# Side-chain substitutions in a minibinder against RNA polymerase subunit omega

The target was the omega subunit of DNA-directed RNA polymerase from Verrucomicrobiota. Its binding site was almost entirely helical, a stretch of aliphatic side chains bordered by polar and charged ones.

Target sequence: MKSDLVEKASEVVSDPLVLINMVSKRVRQLNSGRSPLIPTVPSMGAADIALQEIIEGKIRLTGEPING

Starting binder, 91 residues: SRPKRTILAIARMMKTTVKEYKGVPRRGEIRSIINQLHSLAIEFLKKPDTDQELVRQQFSLLNRLEKIAEKYGLAEMMPIVAVYKYILRRA

Co-folded model of the target and the binder:
């Protein structure tokens, strides 16, 4: 998992406990087969994808995608 | 301090998360690491200054946990470890 993703995501979601809950819920969705909301490469794990989605403003504070 | 209280809260979240890992290889070792992190987080909070040995011990356990989580694909544990490390570096 890339270390700068947590720093960047913390700038978007300043409460670390909220950030953990958002990432954890989104990781569960990705692992259950939900499609990523961003372009991905094979080196990205589910946590990397979730963090990048949060950085790009595509995930609600609840961990749900914005539109679905 | 606020960073130390946050670290304790994260350690408590790890304990909850590990309860969901039924049938995972090395679950006993994972649980032991998390219990030690929880104890260290309590000690870390009790001290008014930053105790660098407690910081070192927490990083050592977090690095072990990270390797196990990567090896066995424990994807939900990975961001929790990463956020704990991030806060700990700034404590």
């Amino acid at each position: 998992m890339k270390s700068d993703l947590v720093e960047k995501a913390s700038e978007v979601v300043s409460d670390p406990l909220v950030l953990i809950n958002m990432v954890s819920k989104r990781v569960r969705q990705l692992n259950s087969g939900r499609s990523p909301l961003i372009p991905t490469v094979p080196s990205m794990g589910a946590a990397d994808i979730a963090l990048q989605e949060i950085i790009e403003g595509k995930i609600r504070l609840t961990g749900e995608p914005i539109n679905g | 301090s606020r960073p130390k209280r946050t670290i304790l809260a994260i350690a408590r979240m790890m304990k909850t998360t590990v309860k969901e890992y039924k049938g995972v290889p090395r679950r006993g070792e994972i649980r032991s690491i998390i219990n030690q992190l929880h104890s260290l987080a309590i000690e870390f909070l009790k001290k008014p200054d930053t105790d660098q040995e407690l910081v070192r011990q927490q990083f050592s356990l977090l690095n072990r946990l990270e390797k196990i989580a990567e090896k066995y694909g424990l994807a939900e544990m990975m961001p929790i470890v990463a956020v704990y490390k991030y806060i700990l570096r700034r404590a």

Binder helix 1 lay against target Pro16, Leu17 and Ile20. Helix 4 shared that patch and extended over target Met1, Val6, Glu7, Ser10, Val23 and Ala47, while binder Glu20 and Glu76 formed salt bridges with target Arg28.

All structures and effects on binding were computed predictions, and none was measured. Each step was made on, and compared with, the best design so far, called the template.

## 1. M13L

M13L, in helix 1, left the modelled interface essentially unchanged. Methionine had rested against target Ile20, and leucine did the same, so either hydrophobic side chain seemed adequate there. The template kept Met13.

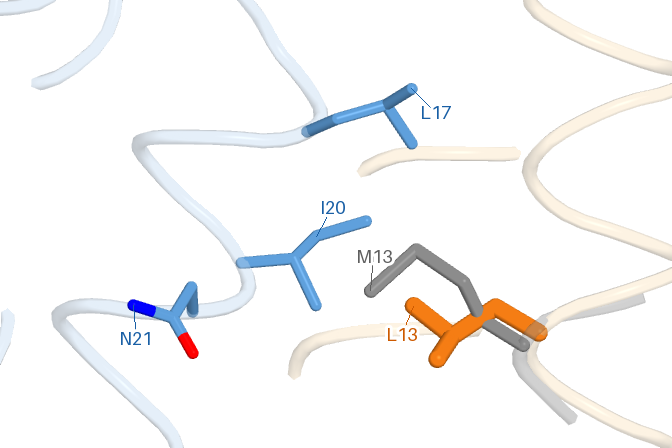
M13L beside target Leu17, Ile20 and Asn21, with the old side chain in gray, the new one in orange and target residues in blue. Each close-up shows one of several predicted models, with close polar atoms joined by dashes; the description keeps to bonds found in a majority of the models.

## 2. M13Y/V83W

With M13Y/V83W, the modelled interface deteriorated sharply. Binder Tyr13 reached beyond target Ile20 to Met1 and Ser24. In helix 4, Trp83 kept target Ile20 but exchanged Pro16 for Val6 and Leu19. The binder shifted, and its Met78, Pro79 and Ile80 came away from target Met1, Val23 and Ile20, respectively. The added bulk probably disturbed the fit of the helices, although neither ring could be blamed individually. Both were dropped.

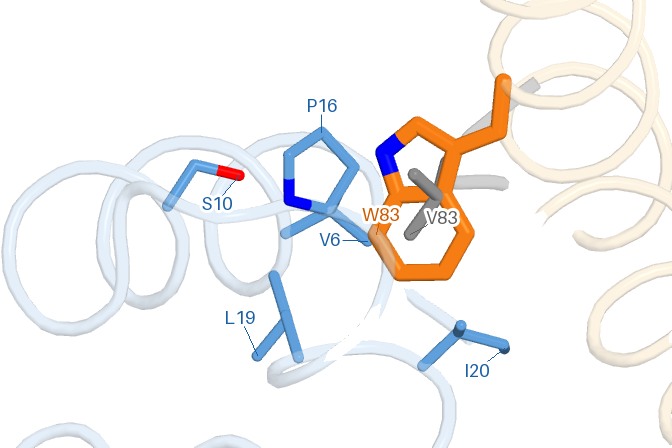
V83W among target Val6, Ser10, Pro16, Leu19 and Ile20.

## 3. I87V

I87V, in helix 4, improved the modelled interface. Valine retained the contact that isoleucine had made with target Pro16, and one turn away, binder Val83 gained target Val6. Trimming a single carbon while keeping a branched, nonpolar side chain may have let the helix settle more snugly. This variant became the template.

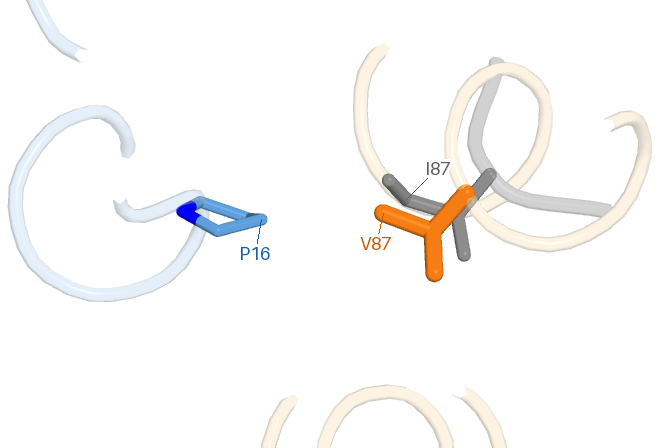
I87V next to target Pro16.

## 4. Y86H

Y86H made no appreciable difference to the modelled interface. Like tyrosine, histidine at this helix 4 position lay across target Val6, Glu7 and Ser10, and it added a hydrogen bond to Ser10. Such a bond replaces bonds to water, which may be why it brought no net gain. Tyr86 stayed in the template.

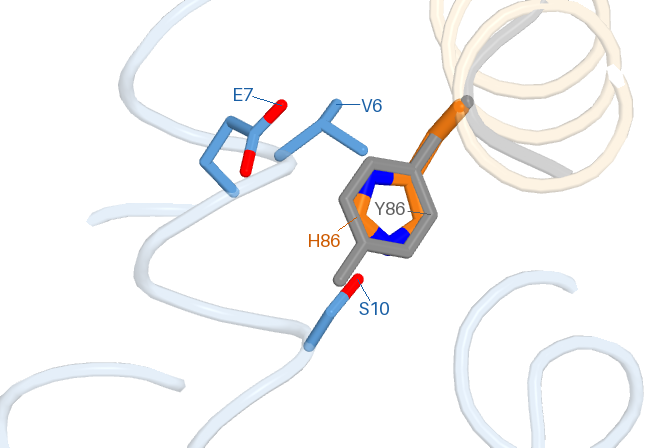
Y86H with target Val6, Glu7 and Ser10.

## 5. T6M

The modelled interface deteriorated with T6M, in helix 1. Methionine touched target Pro16 and Leu17 just as threonine had. The losses appeared in helix 4, where binder Pro79 left target Met1 and binder Ala82 left target Val6. Because both helices shared one surface, a longer side chain on the first may have nudged the other. The binder kept Thr6.

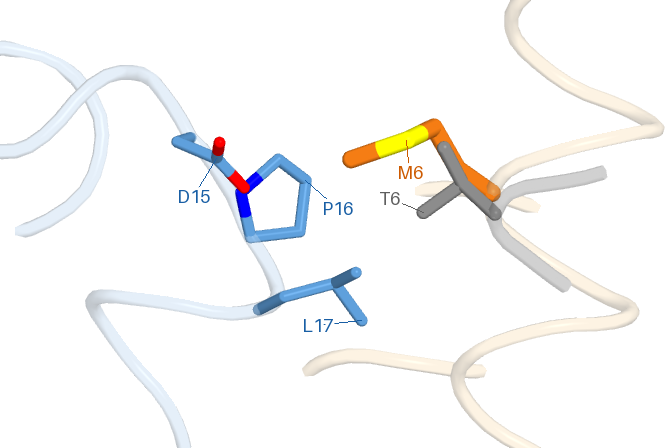
T6M beside target Asp15, Pro16 and Leu17.

## 6. E20R

E20R reversed a charge in helix 1, and the modelled interface improved. Despite its salt bridge in the starting model, binder Glu20 had no persistent partner in the current template. Arginine lay against target Arg28, and binder Glu76 gained contact with target Ser24. Arginines can stack despite their like charges, but the contact alone did not establish the cause of the gain. Arg20 entered the template.

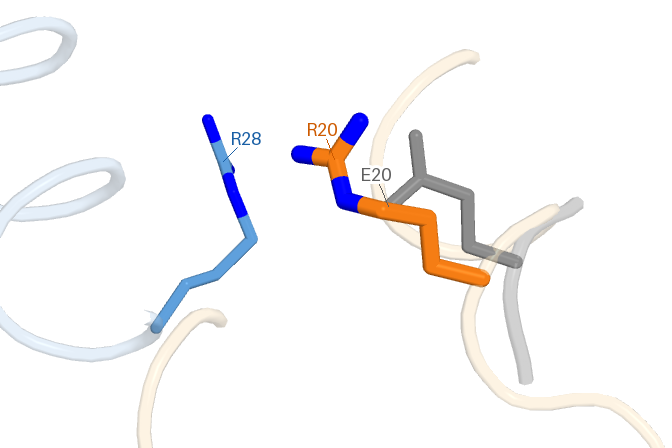
E20R and target Arg28.

## 7. R20K

R20K, though conservative, made the modelled interface deteriorate. Lysine still placed a positive charge near target Arg28 but no longer packed against it. Binder Glu76, Pro79 and Ala82 also lost target Ser24, Met1 and Val6, respectively. Positive charge alone was apparently not what arginine had contributed, and the template was unchanged.

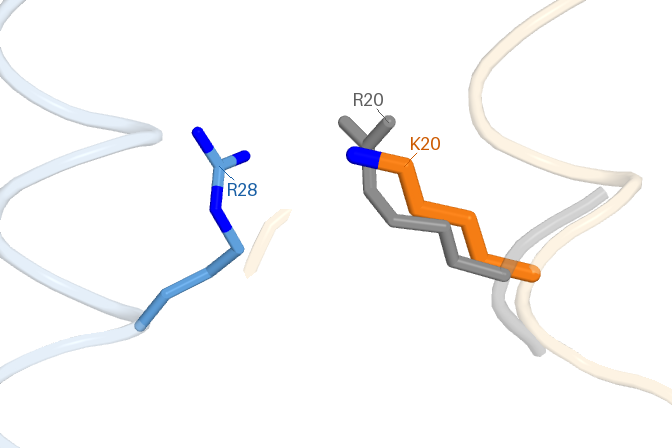
R20K near target Arg28.

## 8. E76D

After E76D, in the loop before helix 4, the modelled interface deteriorated severely. Glutamate had lain along target Ser24 and Arg28 and formed a salt bridge with the latter, whereas aspartate only grazed target Ser24 and Val27. Binder Arg20 also lost its packing with target Arg28, and binder Ala82 and Val83 left target Val6.

The charge was the same, so reach was the likely issue: one methylene shorter, the side chain seemed unable to deliver its carboxylate to the arginine. The template retained Glu76.

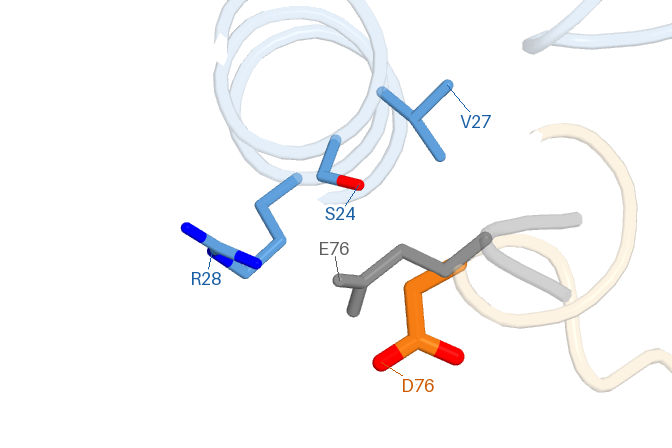
E76D with target Ser24, Val27 and Arg28.

## 9. A75S/M78E

Together, A75S/M78E improved the modelled interface. In the binder loop, Ala75 had only brushed target Val27, Asn31, Ala46 and Ala47, while serine made a hydrogen bond to Asn31. In helix 4, Glu78 leaned on target Met1 as methionine had. The new bond was a plausible contributor, as was a glutamate near the start of a helix, where negative charge is generally favorable. Their effects were not separated, and both were carried forward.

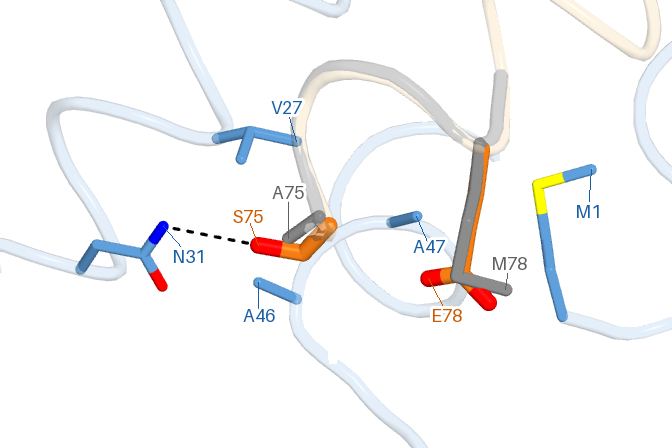
A75S/M78E with target Met1, Val27, Asn31, Ala46 and Ala47.

## 10. E78M/P79V

E78M/P79V restored one helix 4 residue and changed its neighbor, and the modelled interface deteriorated. Binder Met78 still touched target Met1. Valine kept proline's contacts with target Val23 and Ala47 but not with Met1.

Although binder Glu76 gained a hydrogen bond to target Ser24, Ser75 lost its bond to target Asn31, and binder Thr6 and Arg20 stopped packing against target Leu17 and Arg28. Proline's constrained backbone may have helped position the adjoining loop, but the paired substitution left that uncertain. Neither change was kept.

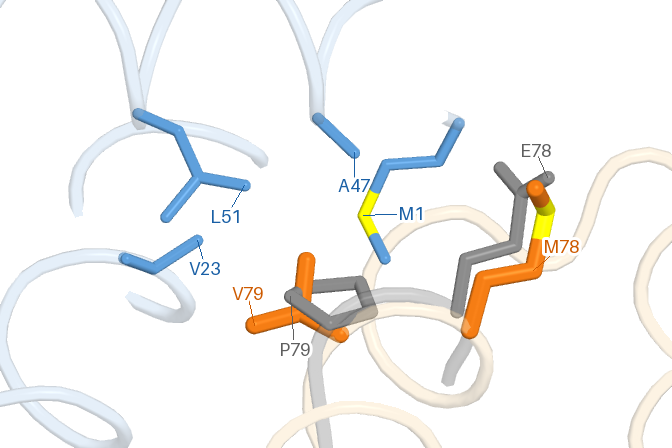
E78M/P79V with target Met1, Val23, Ala47 and Leu51.

## 11. I10E

I10E, in helix 1, caused the modelled interface to deteriorate. Isoleucine had sat against target Ile20, whereas glutamate scarcely reached Pro16 or Ile20. Binder Glu76 lost target Ser24, and binder Val83 lost target Pro16. A new salt bridge between binder Arg2 and target Asp15 did not compensate. A carboxylate was probably a poor match for this nonpolar patch, so the template kept Ile10.

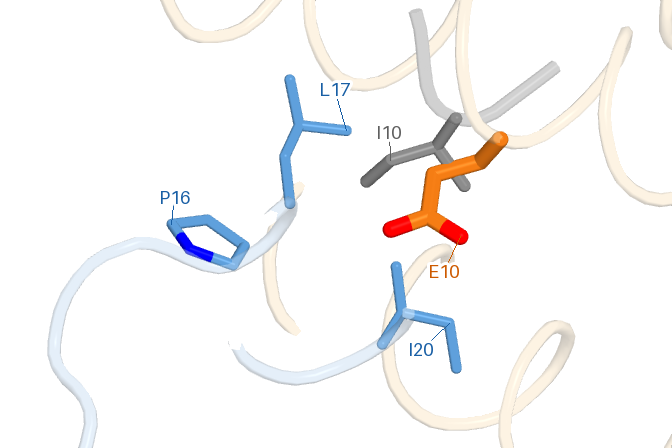
I10E facing target Pro16, Leu17 and Ile20.

## 12. R20W

The modelled interface deteriorated when R20W was introduced. Tryptophan still packed against target Arg28 and removed the pairing of like charges, yet binder Thr6 lost target Leu17 and binder Glu76 lost target Ser24. Simply covering the target arginine was evidently insufficient, and Arg20 remained in the template.

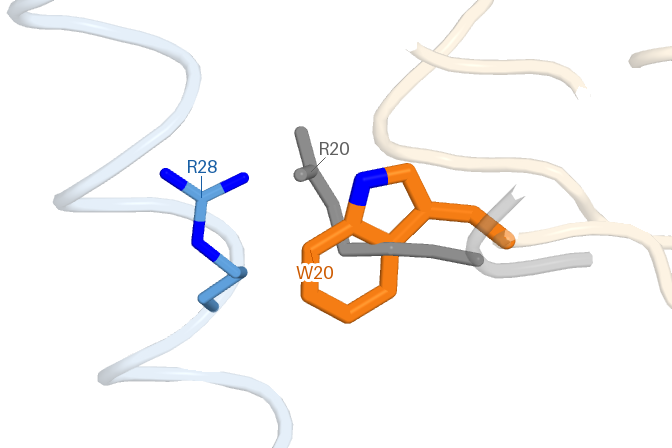
R20W beside target Arg28.

## 13. P79Y

P79Y produced a large deterioration in the modelled interface. Tyrosine kept target Val23 and Ala47, gave up Met1, and reached Ile20, hydrogen bonding to its backbone. Binder Glu76 gained a hydrogen bond to target Ser24, but both it and binder Arg20 lost packing against target Arg28, and the bond from binder Ser75 to target Asn31 disappeared.

Similar losses had accompanied valine in step 10, suggesting that compact, rigid proline helped seat the neighboring loop. The substitution was discarded.

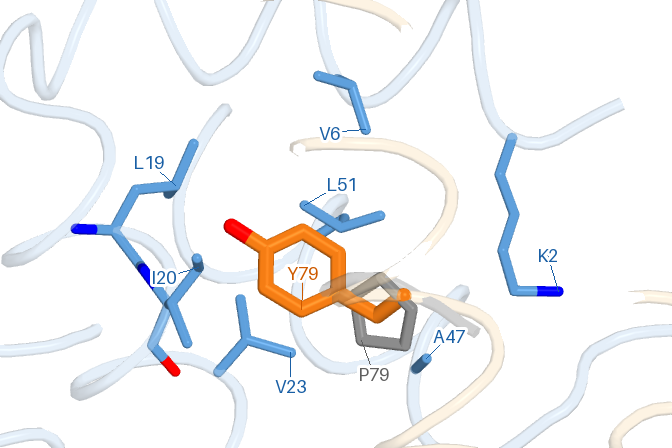
P79Y among target residues including Ile20, Val23, Ala47 and Leu51.

## 14. V83P/Y86H

With V83P/Y86H in helix 4, the modelled interface deteriorated markedly. Binder Val83 had spanned target Val6, Pro16 and Ile20, but proline held only Ile20. Binder His86 kept target Val6 and Glu7 and lost Ser10. Farther away, binder Thr6, Arg20 and Glu76 lost packing with target Leu17, Arg28 and Ser24, respectively.

Y86H alone had been neutral on an earlier template, which pointed to the proline. Lacking an amide hydrogen, proline tends to distort the middle of a helix even though it fits well near the start. Neither substitution was retained.

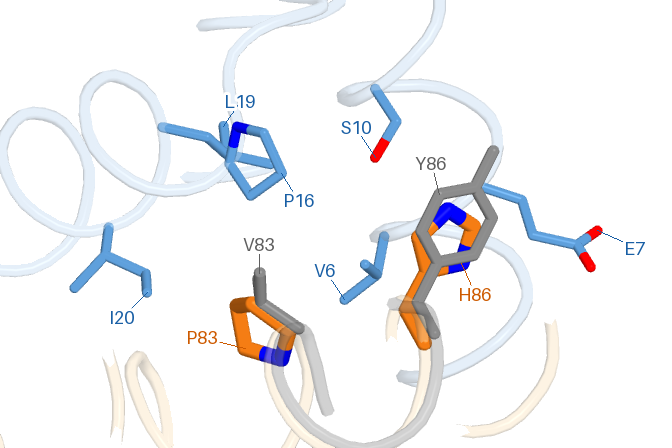
V83P/Y86H with target Val6, Glu7, Ser10, Pro16, Leu19 and Ile20.

## 15. A9I

The modelled interface held steady with A9I, in helix 1. Alanine already touched target Leu17, and the larger isoleucine found no further partner. There seemed to be room for extra bulk but no reward for it, and the template kept Ala9.

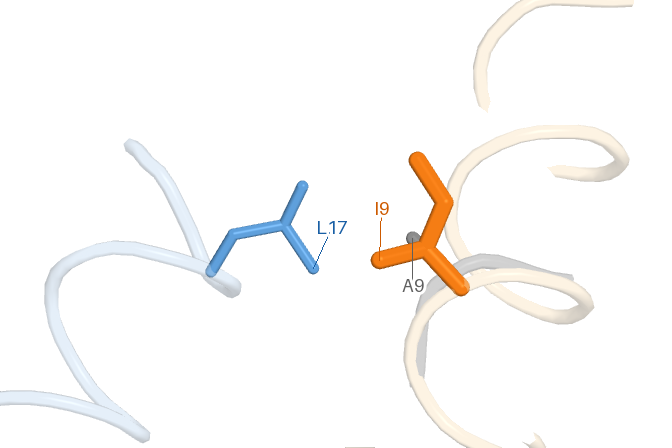
A9I next to target Leu17.

## 16. R20D

R20D left the modelled interface about where it had been. Aspartate gave up arginine's packing against target Arg28 and made no lasting target contact. It nevertheless matched arginine, where lysine and tryptophan had fallen short, a pattern the contacts did not explain. The template stayed as it was.

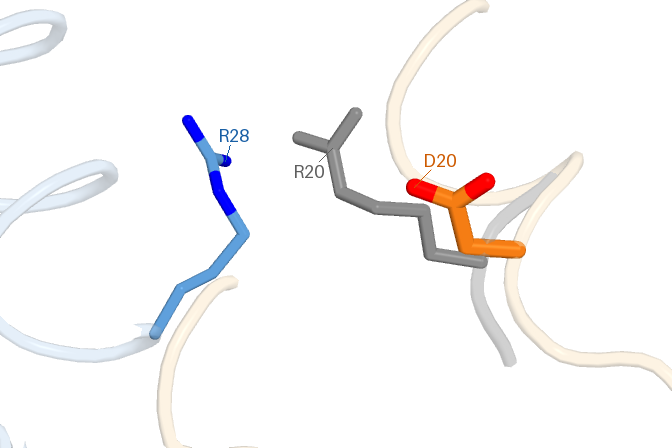
R20D and target Arg28.

## The final design

The best design was the template from step 9, carrying E20R/A75S/M78E/I87V. Its modelled interface was greatly improved over the start and was predicted with confidence.

Final sequence: SRPKRTILAIARMMKTTVKRYKGVPRRGEIRSIINQLHSLAIEFLKKPDTDQELVRQQFSLLNRLEKIAEKYGLSEMEPIVAVYKYVLRRA

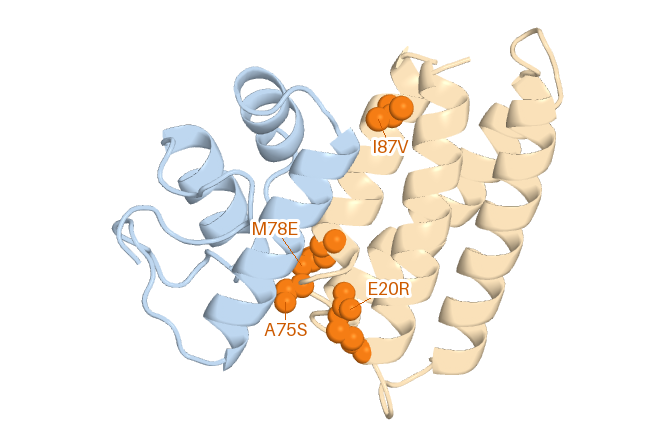
The final complex, with the target in pale blue, the binder in pale orange and side chains that differ from the start as orange spheres.

## What the predictions favored

The predictions favored modest side chains over target Pro16, Leu17 and Ile20, supplied by binder Thr6, Ala9, Ile10, Met13, Ile80, Val83 and Val87. Valine was preferred to isoleucine at binder position 87, while positions 9 and 13 tolerated other aliphatic residues. Toward target Val6 and Ser10, binder position 86 accepted tyrosine or histidine, and binder Pro79 was the preferred partner for target Val23 and Ala47.

At the polar edge, they favored glutamate at binder position 76, long enough to form a salt bridge with target Arg28. Binder Ser75, bonded to target Asn31, was favored jointly with Glu78. Arginine served well at binder position 20, but so did aspartate, leaving no simple charge rule.

The binder changes to avoid were shortening Glu76, putting a carboxylate at position 10, lengthening Thr6 to methionine, and placing lysine or tryptophan at position 20. Every variant that replaced Pro79 or Val83, alone or in a pair, also had a poorer modelled interface. A new local contact was no guarantee of improvement, especially when packing elsewhere was lost.